Swaps in an antibody Fv against futalosine hydrolase

The target is futalosine hydrolase, possibly a single domain of it: MGLLIVTAVAAEAEAVRKGLGPESPITVAAVGVGMAAAAAGTAKLLTLANGRYRAVISAGIGGGIGIPLGTTVLATRSVAADLGADSPDGFISLDELGFGSSTFSVDQRLLTSLREALPEAVVGDVLTVSTVTGTTARTAYVEGRYPNAVAEAMEGYGVACAAELADVGFAELRTISNTVGPRDRESWRIGEALAALTRAGQMLSTSLSS

The starting Fv, numbered sequentially along each chain, is: VH: QVQLQQSGPELVRPGASVKMSCKASGYTFTLIAMHWVKQRPGQALEWIGMINPLDGEATLNQKFRGKATLNVDKSSNTAYMQLSSLTSEDSAVYYCARLSEWRSYWGQGTTLTVSS VL: DIQMTQSPASLSASVGETVTITCRASENIVITLTWYQQKQGKSPQLLVYNAYNLAEGVPSRFSGSGSGTQFSLKINSLQPEDFGGYFCQHYHKNIRTFGGGTKLEVK

A model of the two together, with the target as the first chain:
């Protein structure tokens, strides 16, 4: 099966490639930070491949919501948590505006395969934001509004949009580098999250190539 | 303090048309889609469609295409639904509603009776 | 087109009993399932969203469970105010699909 893994930055792509190994048939590419870059870069790759890929995974590090640092997360849905309108009555999501959906469910066959490869992964919604949550007030809002969310990142919904456009399967994988909330740089474990991303790549190379 | 106030009961004859209203207050009307739902006596809820008040674009359940027409008047914060070519099958309570993933607000319902 | 099949259509129970209502989707809908309560003569009220989460003000005796195609609403220790109608709903890109409903009546 043709599988594309996209990341935001080169360091994440390198971590995934290291885990997959040099003989893996899985393509890994860095497509940029945020929904816009991720959507555009992924759509370009899928279009130029002319049907070579049957699935795309958005992979990278992210912030955890109620789960330990270093945890591997598999999304049930990618949720565009700040895509909508500000108003005197508070934030209004894209679905409330009536312009479609701010959520994208992952491909269920792909999720099943990923769970078999990564049996210790936490499964839950992953939020996609263009402004990372960094205050006590925003954290409380996010936790109350999205009680199924286990992680926050910046690309998943954008990759999902590209996948939908190309009619390919979508999934999202994150490894946790920090806790969502007020900035606490001393608790950030980027290196551990990248190592966890490499380990995920190793598990995927073993399981998905069989 | 969100309120959806619907127009009163309607008694109409078969073949006629009816227009019912839903006046919104307590929020910015143009920013939130309005849904319409049908419920026949003792029966399930049935989604009719929704309208985006900003641009007036409606999405209808295929079952109600040709039956229901949705409109808004932004100046009065009011959504409207017109039902045409009425039959006894159209006798029901009709609700307007704001629906989202985690919240809902419903009007009190408008009872439509279609009888000869 | 996704269809929602709700069972049972009616259920008789006494105050203090525990009841379970089920909803089956014709396709995998992950967790995009909502439960409404509707008391006789009243508008529907949101009860549970995303399969598990209680809406504001909903008592903890209500719980939702399930994912994929099978979902349940459980009511522990029924109270007199719990009798009425219950509906599941799936949503997709603003489109709503309701189950057939369950009438919960006092025995």
């Amino acid at each position: 099966m043709g599988l594309l893994i996209v990341t935001a930055v080169a360091a994440e792509a390198e971590a995934v490639r290291k885990g997959l190994g040099p003989e893996s048939p899985i393509t890994v590419a860095a497509v940029g930070v945020g929904m816009a870059a991720a959507a555009a870069g992924t759509a370009k790759l899928l279009t130029l491949a002319n049907g070579r890929y049957r699935a795309v995974i958005s992979a990278g590090i992210g912030g955890g919501i109620g789960i330990p640092l270093g945890t591997t997360v598999l999304a049930t849905r990618s949720v565009a948590a700040d895509l909508g309108a500000d108003s005197p009555d508070g934030f209004i999501s894209l679905d409330e505006l009536g312009f479609g959906s701010s959520t994208f469910s992952v491909d269920q066959r792909l999720l099943t395969s990923l769970r078999e490869a990564l049996p210790e992964a936490v499964v839950g919604d992953v939020l996609t934001v263009s402004t990372v949550t960094g205050t006590t007030a925003r954290t409380a809002y996010v936790e109350g509004r999205y009680p199924n969310a286990v992680a926050e990142a910046m690309e998943g919904y954008g990759v999902a949009c590209a996948a939908e456009l190309a009619d390919v399967g979508f999934a999202e994988l994150r490894t946790i580098s920090n806790t969502v909330g007020p900035r606490d740089r001393e608790s950030w474990r980027i290196g551990e999250a990248l190592a966890a991303l490499t380990r995920a790549g190793q598990m995927l190379s073993t399981s998905l190539s069989s | 303090q969100v309120q959806l106030q619907q127009s009163g009961p309607e008694l109409v004859r078969p073949g006629a048309s009816v227009k019912m209203s839903c006046k919104a207050s307590g929020y910015t009307f143009t920013l939130i889609a309005m849904h319409w739902v049908k419920q026949r006596p003792g029966q399930a809820l049935e989604w009719i469609g929704m309208i985006n008040p900003l641009d007036g674009e409606a999405t209808l359940n295929q079952k109600f295409r040709g039956k229901a027409t949705l409109n808004v008047d932004k100046s009065s914060n009011t959504a409207y639904m017109q039902l045409s070519s009425l039959t006894s099958e159209d006798s029901a309570v009709y609700y307007c509603a704001r629906l989202s993933e985690w919240r809902s607000y419903w009007g009190q319902g408008t009872t439509l009776t279609v009888s000869s | 087109d996704i269809q929602m099949t709700q069972s049972p259509a009616s259920l008789s129970a006494s105050v203090g009993e525990t009841v379970t209502i089920t909803c089956r989707a014709s396709e995998n809908i992950v967790i995009t399932l909502t439960w409404y309560q509707q008391k006789q003569g009243k508008s529907p009220q949101l009860l549970v969203y995303n399969a598990y989460n209680l809406a504001e003000g909903v008592p903890s005796r209500f719980s939702g469970s399930g994912s994929g195609t099978q979902f349940s609403l459980k009511i522990n220790s029924l109270q007199p105010e719990d009798f009425g109608g219950y509906f599941c709903q799936h949503y997709h890109k603003n489109i709503r699909t309701f189950g057939g409903g369950t009438k919960l009546e006092v025995k």

All structures and binding effects here, however believable, are computed predictions and have not been measured.

The first mutant combines heavy-chain L31R, A33Y and N52L, and is predicted to be severely damaging relative to the starting design. Originally, L31 packs against target I92 and L97, A33 forms a backbone hydrogen bond with target E96, and N52 bonds to the backbone of target L97. The mutant cannot be placed reliably on the target. Added charge, added bulk or the lost polar group could each be responsible.

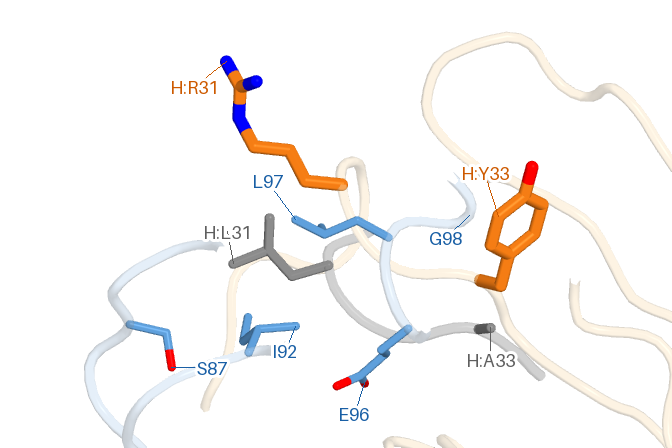
Heavy-chain L31R and A33Y near target I92, E96 and L97, with old side chains gray, new ones orange and target residues blue. Each close-up shows one of several predicted models, with close polar atoms joined by dashes; the text goes by what most predictions agree on, which may be fewer bonds.

Light-chain Y91Q is predicted to be advantageous and becomes the incumbent, the best design so far. The tyrosine only grazes target R77, and the glutamine only grazes target D95. Nearby, light-chain N94 trades a hydrogen bond to the backbone of target D95 for one to target G98. These small shifts do not clearly explain the gain.

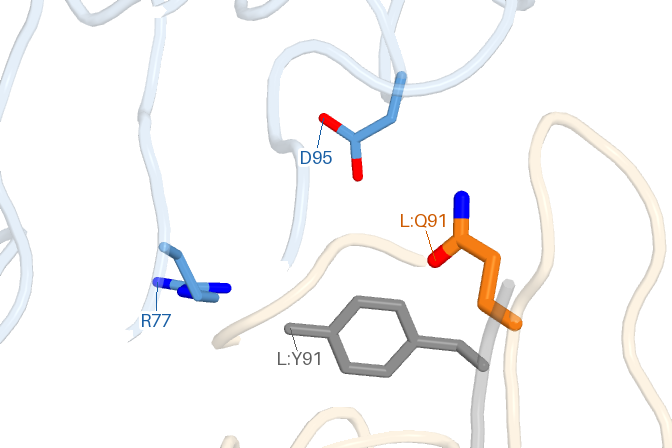
Light-chain Y91Q with target R77 and D95.

For light-chain Y49Q, the prediction is severely damaging. This framework tyrosine lies lightly against target G144, R145 and P147, whereas glutamine brushes only P147. Heavy-chain E101 also loses its salt bridge to target R145, and light-chain V30 leaves target Q108. The ring may support its neighbours more than its own light contacts suggest.

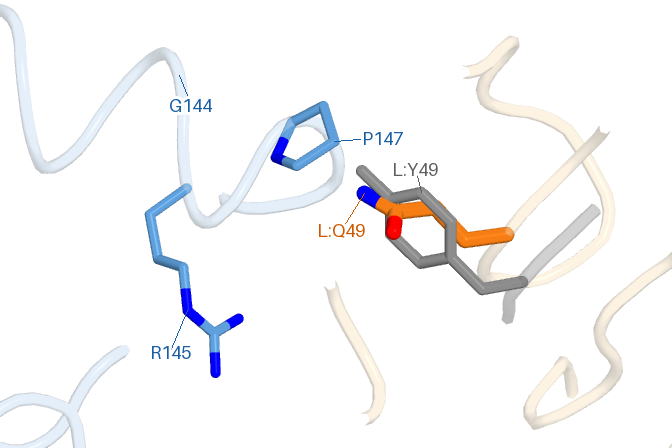
Light-chain Y49Q with target G144, R145 and P147.

Light-chain Y52N is predicted to be tolerated, with essentially no change, so the incumbent stays. The tyrosine has no stable contact, and asparagine just reaches target N148. Light-chain I31 gains packing on target N148 while light-chain V30 loses it on target S105, perhaps an even trade.

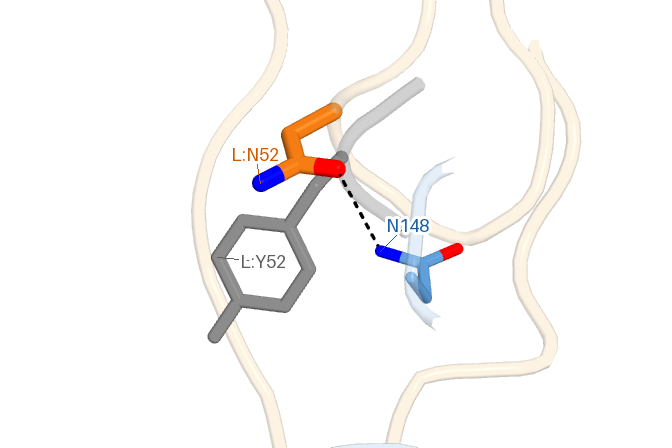
Light-chain Y52N with target N148.

Light-chain Y49V is predicted to be damaging. Valine makes no lasting contact where the ring met target G144, R145 and P147. Heavy-chain W102 and light-chain N50 pick up contacts nearby, but the salt bridge from heavy-chain E101 to target R145 again disappears. Since neither a polar side chain nor a small hydrophobic one substitutes, the ring's shape probably matters.

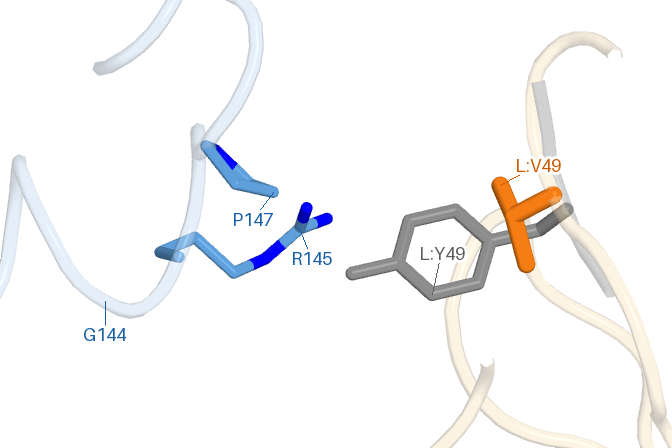
Light-chain Y49V with target G144, R145 and P147.

Together, heavy-chain S100Y and E101Q and light-chain I31G are predicted to be damaging. Heavy-chain Y100 packs on target E96, as serine did. Heavy-chain Q101 exchanges salt bridges with target R77 and R145 for a hydrogen bond to target T103. Light-chain G31 gives up packing on target R77 and bonds through its backbone to target S105. Removing an acid beside arginines is a plausible cost, though it is not tested alone.

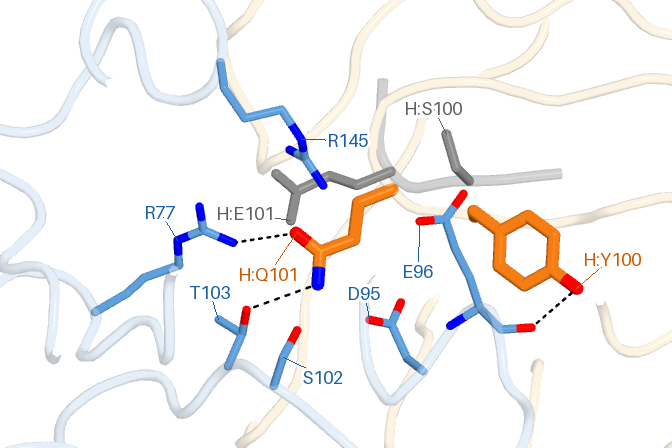
Heavy-chain E101Q and S100Y with target R77, E96, T103 and R145.

Heavy-chain I32V with light-chain T32N, N50E and Y52N is predicted to be advantageous, and all four carry into the new incumbent. Heavy-chain V32 keeps the packing on target I92. Light-chain N32 hydrogen-bonds to target R77 and S105, where threonine merely skimmed S105. Light-chain E50 turns a hydrogen bond with target R77 into a salt bridge and bonds to target N148, though it sits near acidic target D125. Meanwhile, heavy-chain E101 loses its bridge to target R77 and approaches acidic target D95. Light-chain Y52N was neutral alone, so the new polar contacts are likelier contributors.

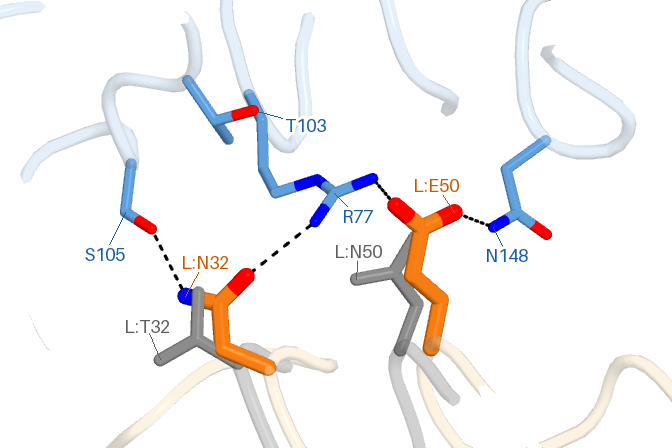
Light-chain N50E and T32N with target R77, S105 and N148.

The mutant carrying heavy-chain Y27V and D55Q and light-chain V30I and N94H is predicted to be severely damaging. The first three add packing, on target P88, on target F99, and on target T76 and S105, respectively. However, light-chain N94 had hydrogen-bonded to target D95 and G100 and packed on target G98, and histidine holds none of these. Heavy-chain T28 also loses its backbone bond to target D89. Extra packing seems a poor exchange for these bonds.

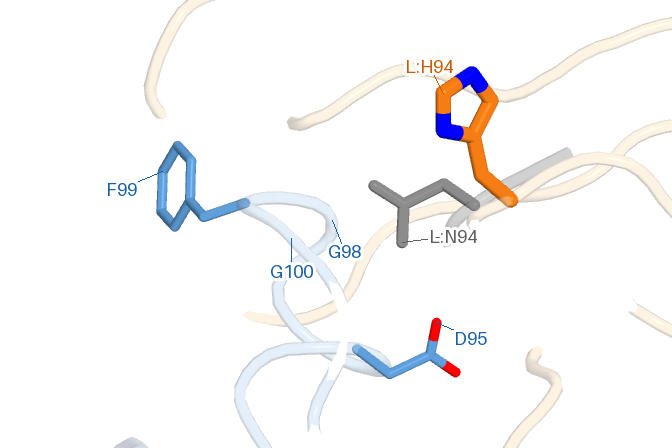
Light-chain N94H with target D95, G98 and G100.

A severely damaging result is predicted for heavy-chain Y27H and L99K with light-chain I31Q and N94D. In the incumbent, heavy-chain Y27 and L99 lightly touch acidic target residues, light-chain I31 packs on target R77 and N148, and light-chain N94 grips the target from D95 to G100. The mutant has no dependable binding geometry, so contacts cannot apportion blame.

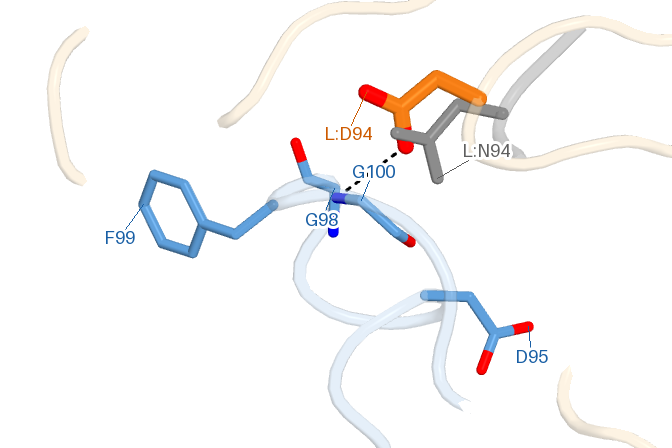
Light-chain N94D with target D95, G98 and G100.

Combining heavy-chain W102Y with light-chain N28D and N94D is predicted to be severely damaging. Heavy-chain Y102 and light-chain D28 retain their predecessors' packing on target R145 and Q108. Light-chain D94 keeps a bond to the backbone of target G100 but loses those to target D95. Aspartate lacks asparagine's donor group and could repel that acid, although the other swaps may contribute.

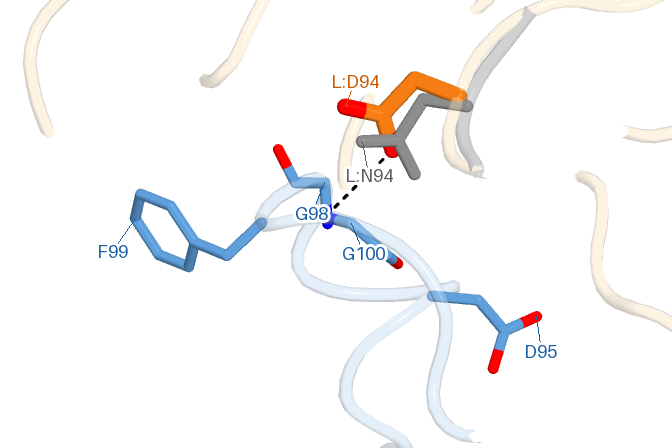
Light-chain N94D beside target D95, G98 and G100.

Heavy-chain A33G is predicted to be damaging. Its backbone bond to target E96 survives, but light-chain N94 loses its bonds to the backbones of target D95 and G100, gaining one to target G98. Glycine's flexibility may loosen the fit around this stretch.

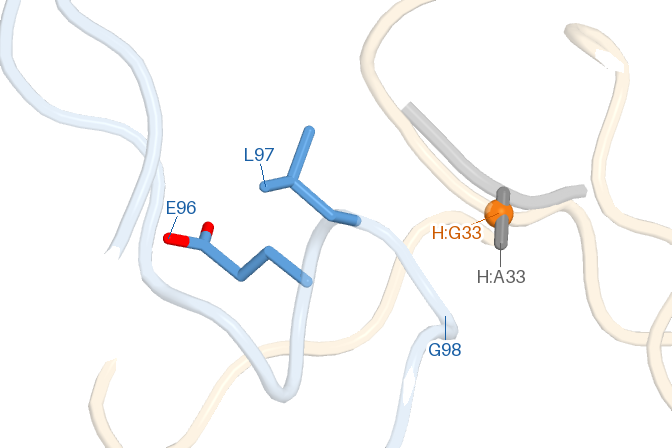
Heavy-chain A33G with target E96, L97 and G98.

With heavy-chain Y27P, the predicted effect is damaging. Proline packs on target D89, which tyrosine only brushed. Yet three heavy-chain contacts go: T28 with the same target D89, L31 with target L97, and the R98 salt bridge with target E96. The tyrosine may help shape its own loop.

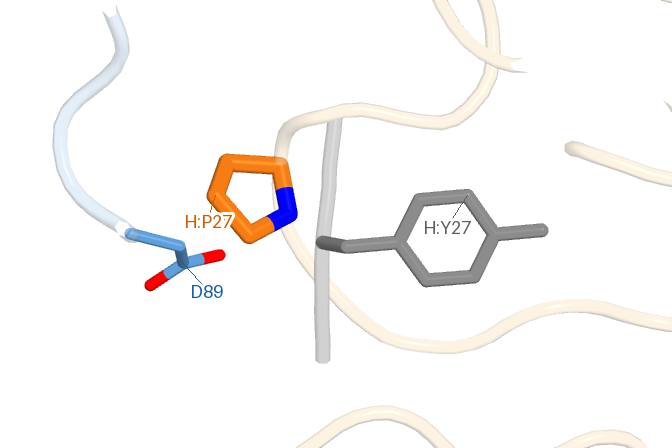
Heavy-chain Y27P with target D89, the old binder overlaid on the new pose.

Light-chain N94S is predicted to be damaging. Serine keeps none of the asparagine's contacts with target D95, G98 and G100, and heavy-chain R98 loses its bridge to target E96. This single swap supports a need for the amide, which both donates and accepts hydrogen bonds and reaches farther than a serine hydroxyl.

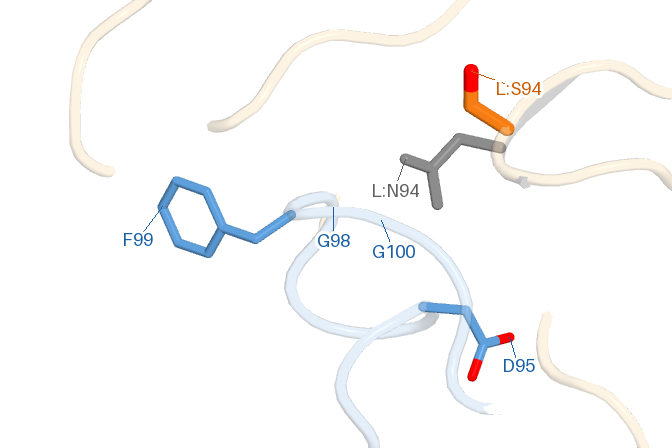
Light-chain N94S with target D95, G98 and G100.

Light-chain K93P is predicted to be severely damaging. Lysine packs on target G100 and S101 and forms a salt bridge with target E164, while proline keeps only the S101 contact. Neighbouring light-chain N94 loses contacts too, so both lost charge and a constrained backbone may matter.

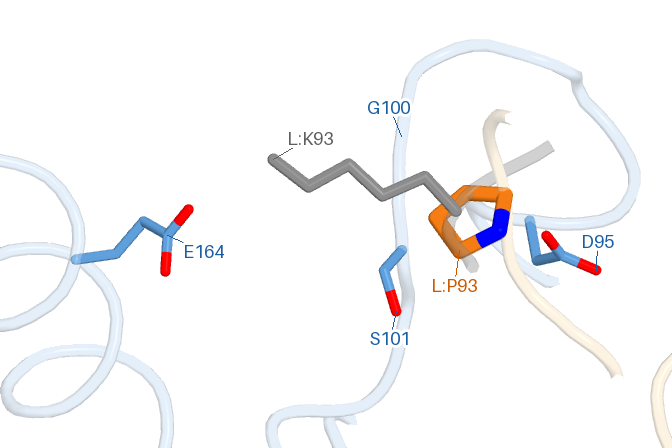
Light-chain K93P with target G100, S101 and E164.

For heavy-chain Y27N with light-chain N32Q and K93L, the prediction is severely damaging. Light-chain Q32 still bonds to target R77 but no longer to target S105, and light-chain L93 cannot form the bridge to target E164. Heavy-chain N27 still grazes target D89, but the three heavy-chain contacts lost with Y27P vanish again. Any of these could contribute.

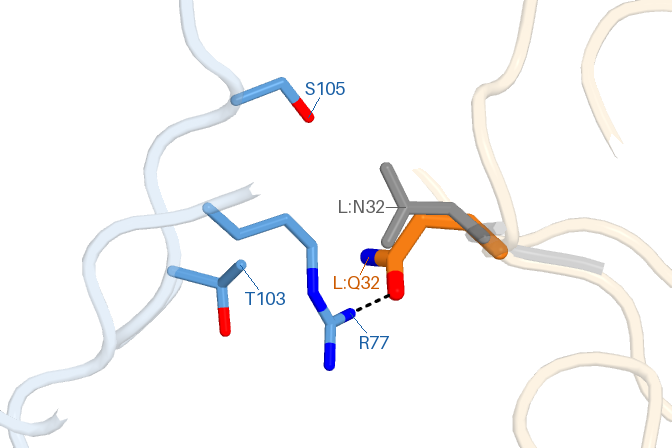
Light-chain N32Q with target R77, T103 and S105.

Light-chain Y49F, E50N and N52T are together predicted to be advantageous, giving a new incumbent. F49 keeps a ring on target P147, suggesting the hydroxyl is dispensable, and T52 brushes target N148 as asparagine did. Restored N50 has only a hydrogen bond to target R77, but no longer sets a negative charge near target D125. Heavy-chain E101 also stops crowding target D95. Less repulsion may outweigh the lost salt bridge, though no swap is isolated.

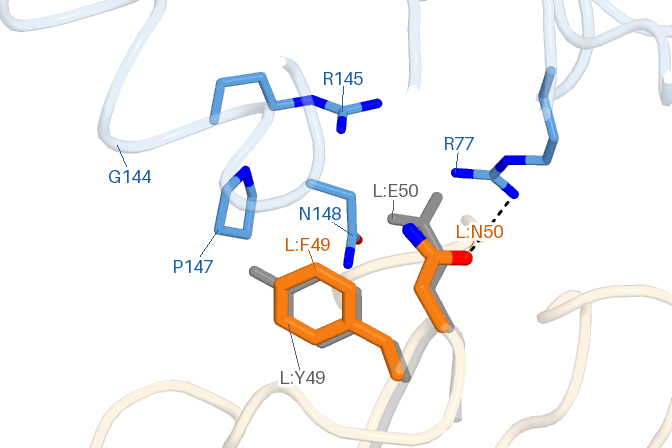
Light-chain E50N and Y49F with target R77, R145, P147 and N148.

Light-chain N28T is predicted to be severely damaging. Both side chains pack on target Q108, so the local contact explains little. Elsewhere, light-chain N94 loses its hold on target D95, G98 and G100, suggesting an indirect shift in the fit.

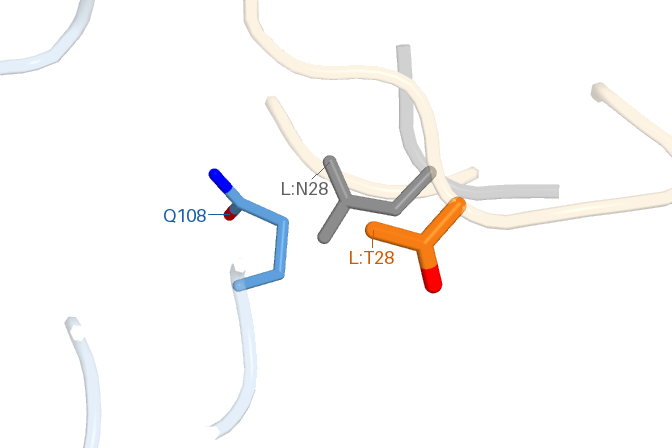
Light-chain N28T with target Q108.

The best design carries heavy-chain I32V and light-chain T32N, Y49F, Y52T and Y91Q. It is predicted to be strongly advantageous over the start, with a confidently modelled interface.

Its sequence is: VH: QVQLQQSGPELVRPGASVKMSCKASGYTFTLVAMHWVKQRPGQALEWIGMINPLDGEATLNQKFRGKATLNVDKSSNTAYMQLSSLTSEDSAVYYCARLSEWRSYWGQGTTLTVSS VL: DIQMTQSPASLSASVGETVTITCRASENIVINLTWYQQKQGKSPQLLVFNATNLAEGVPSRFSGSGSGTQFSLKINSLQPEDFGGYFCQHQHKNIRTFGGGTKLEVK

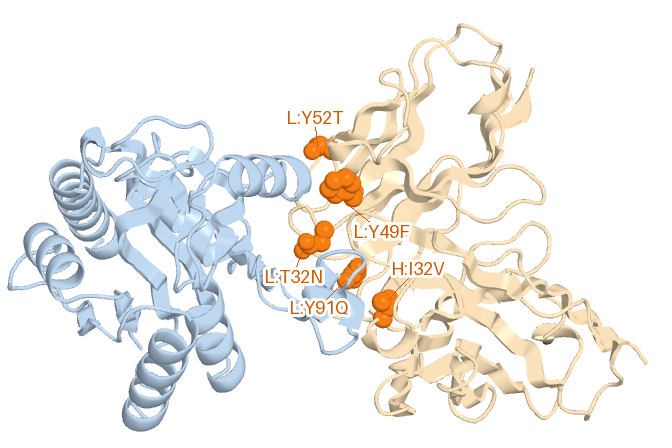
The final complex, with the target pale blue, the binder pale orange and side chains that differ from the start as orange spheres.

The predictions favor a binder that grips the target from D95 to G100, using asparagine at light-chain 94, alanine at heavy-chain 33 and the backbone-binding heavy-chain N52. Hydrophobic heavy-chain L31 and V32 cover target L97 and I92. The favored charges are light-chain K93 facing target E164 and heavy-chain E101 facing target R145, while neutral amides at light-chain 32 and 50 suit target R77. An aromatic ring at light-chain 49 suits target P147.

The predictions also favor keeping heavy-chain Y27 and light-chain N28, despite their modest direct contacts. They argue against proline at heavy-chain 27 or light-chain 93, glycine at heavy-chain 33 and, more tentatively, acids placed close to target D95 or D125.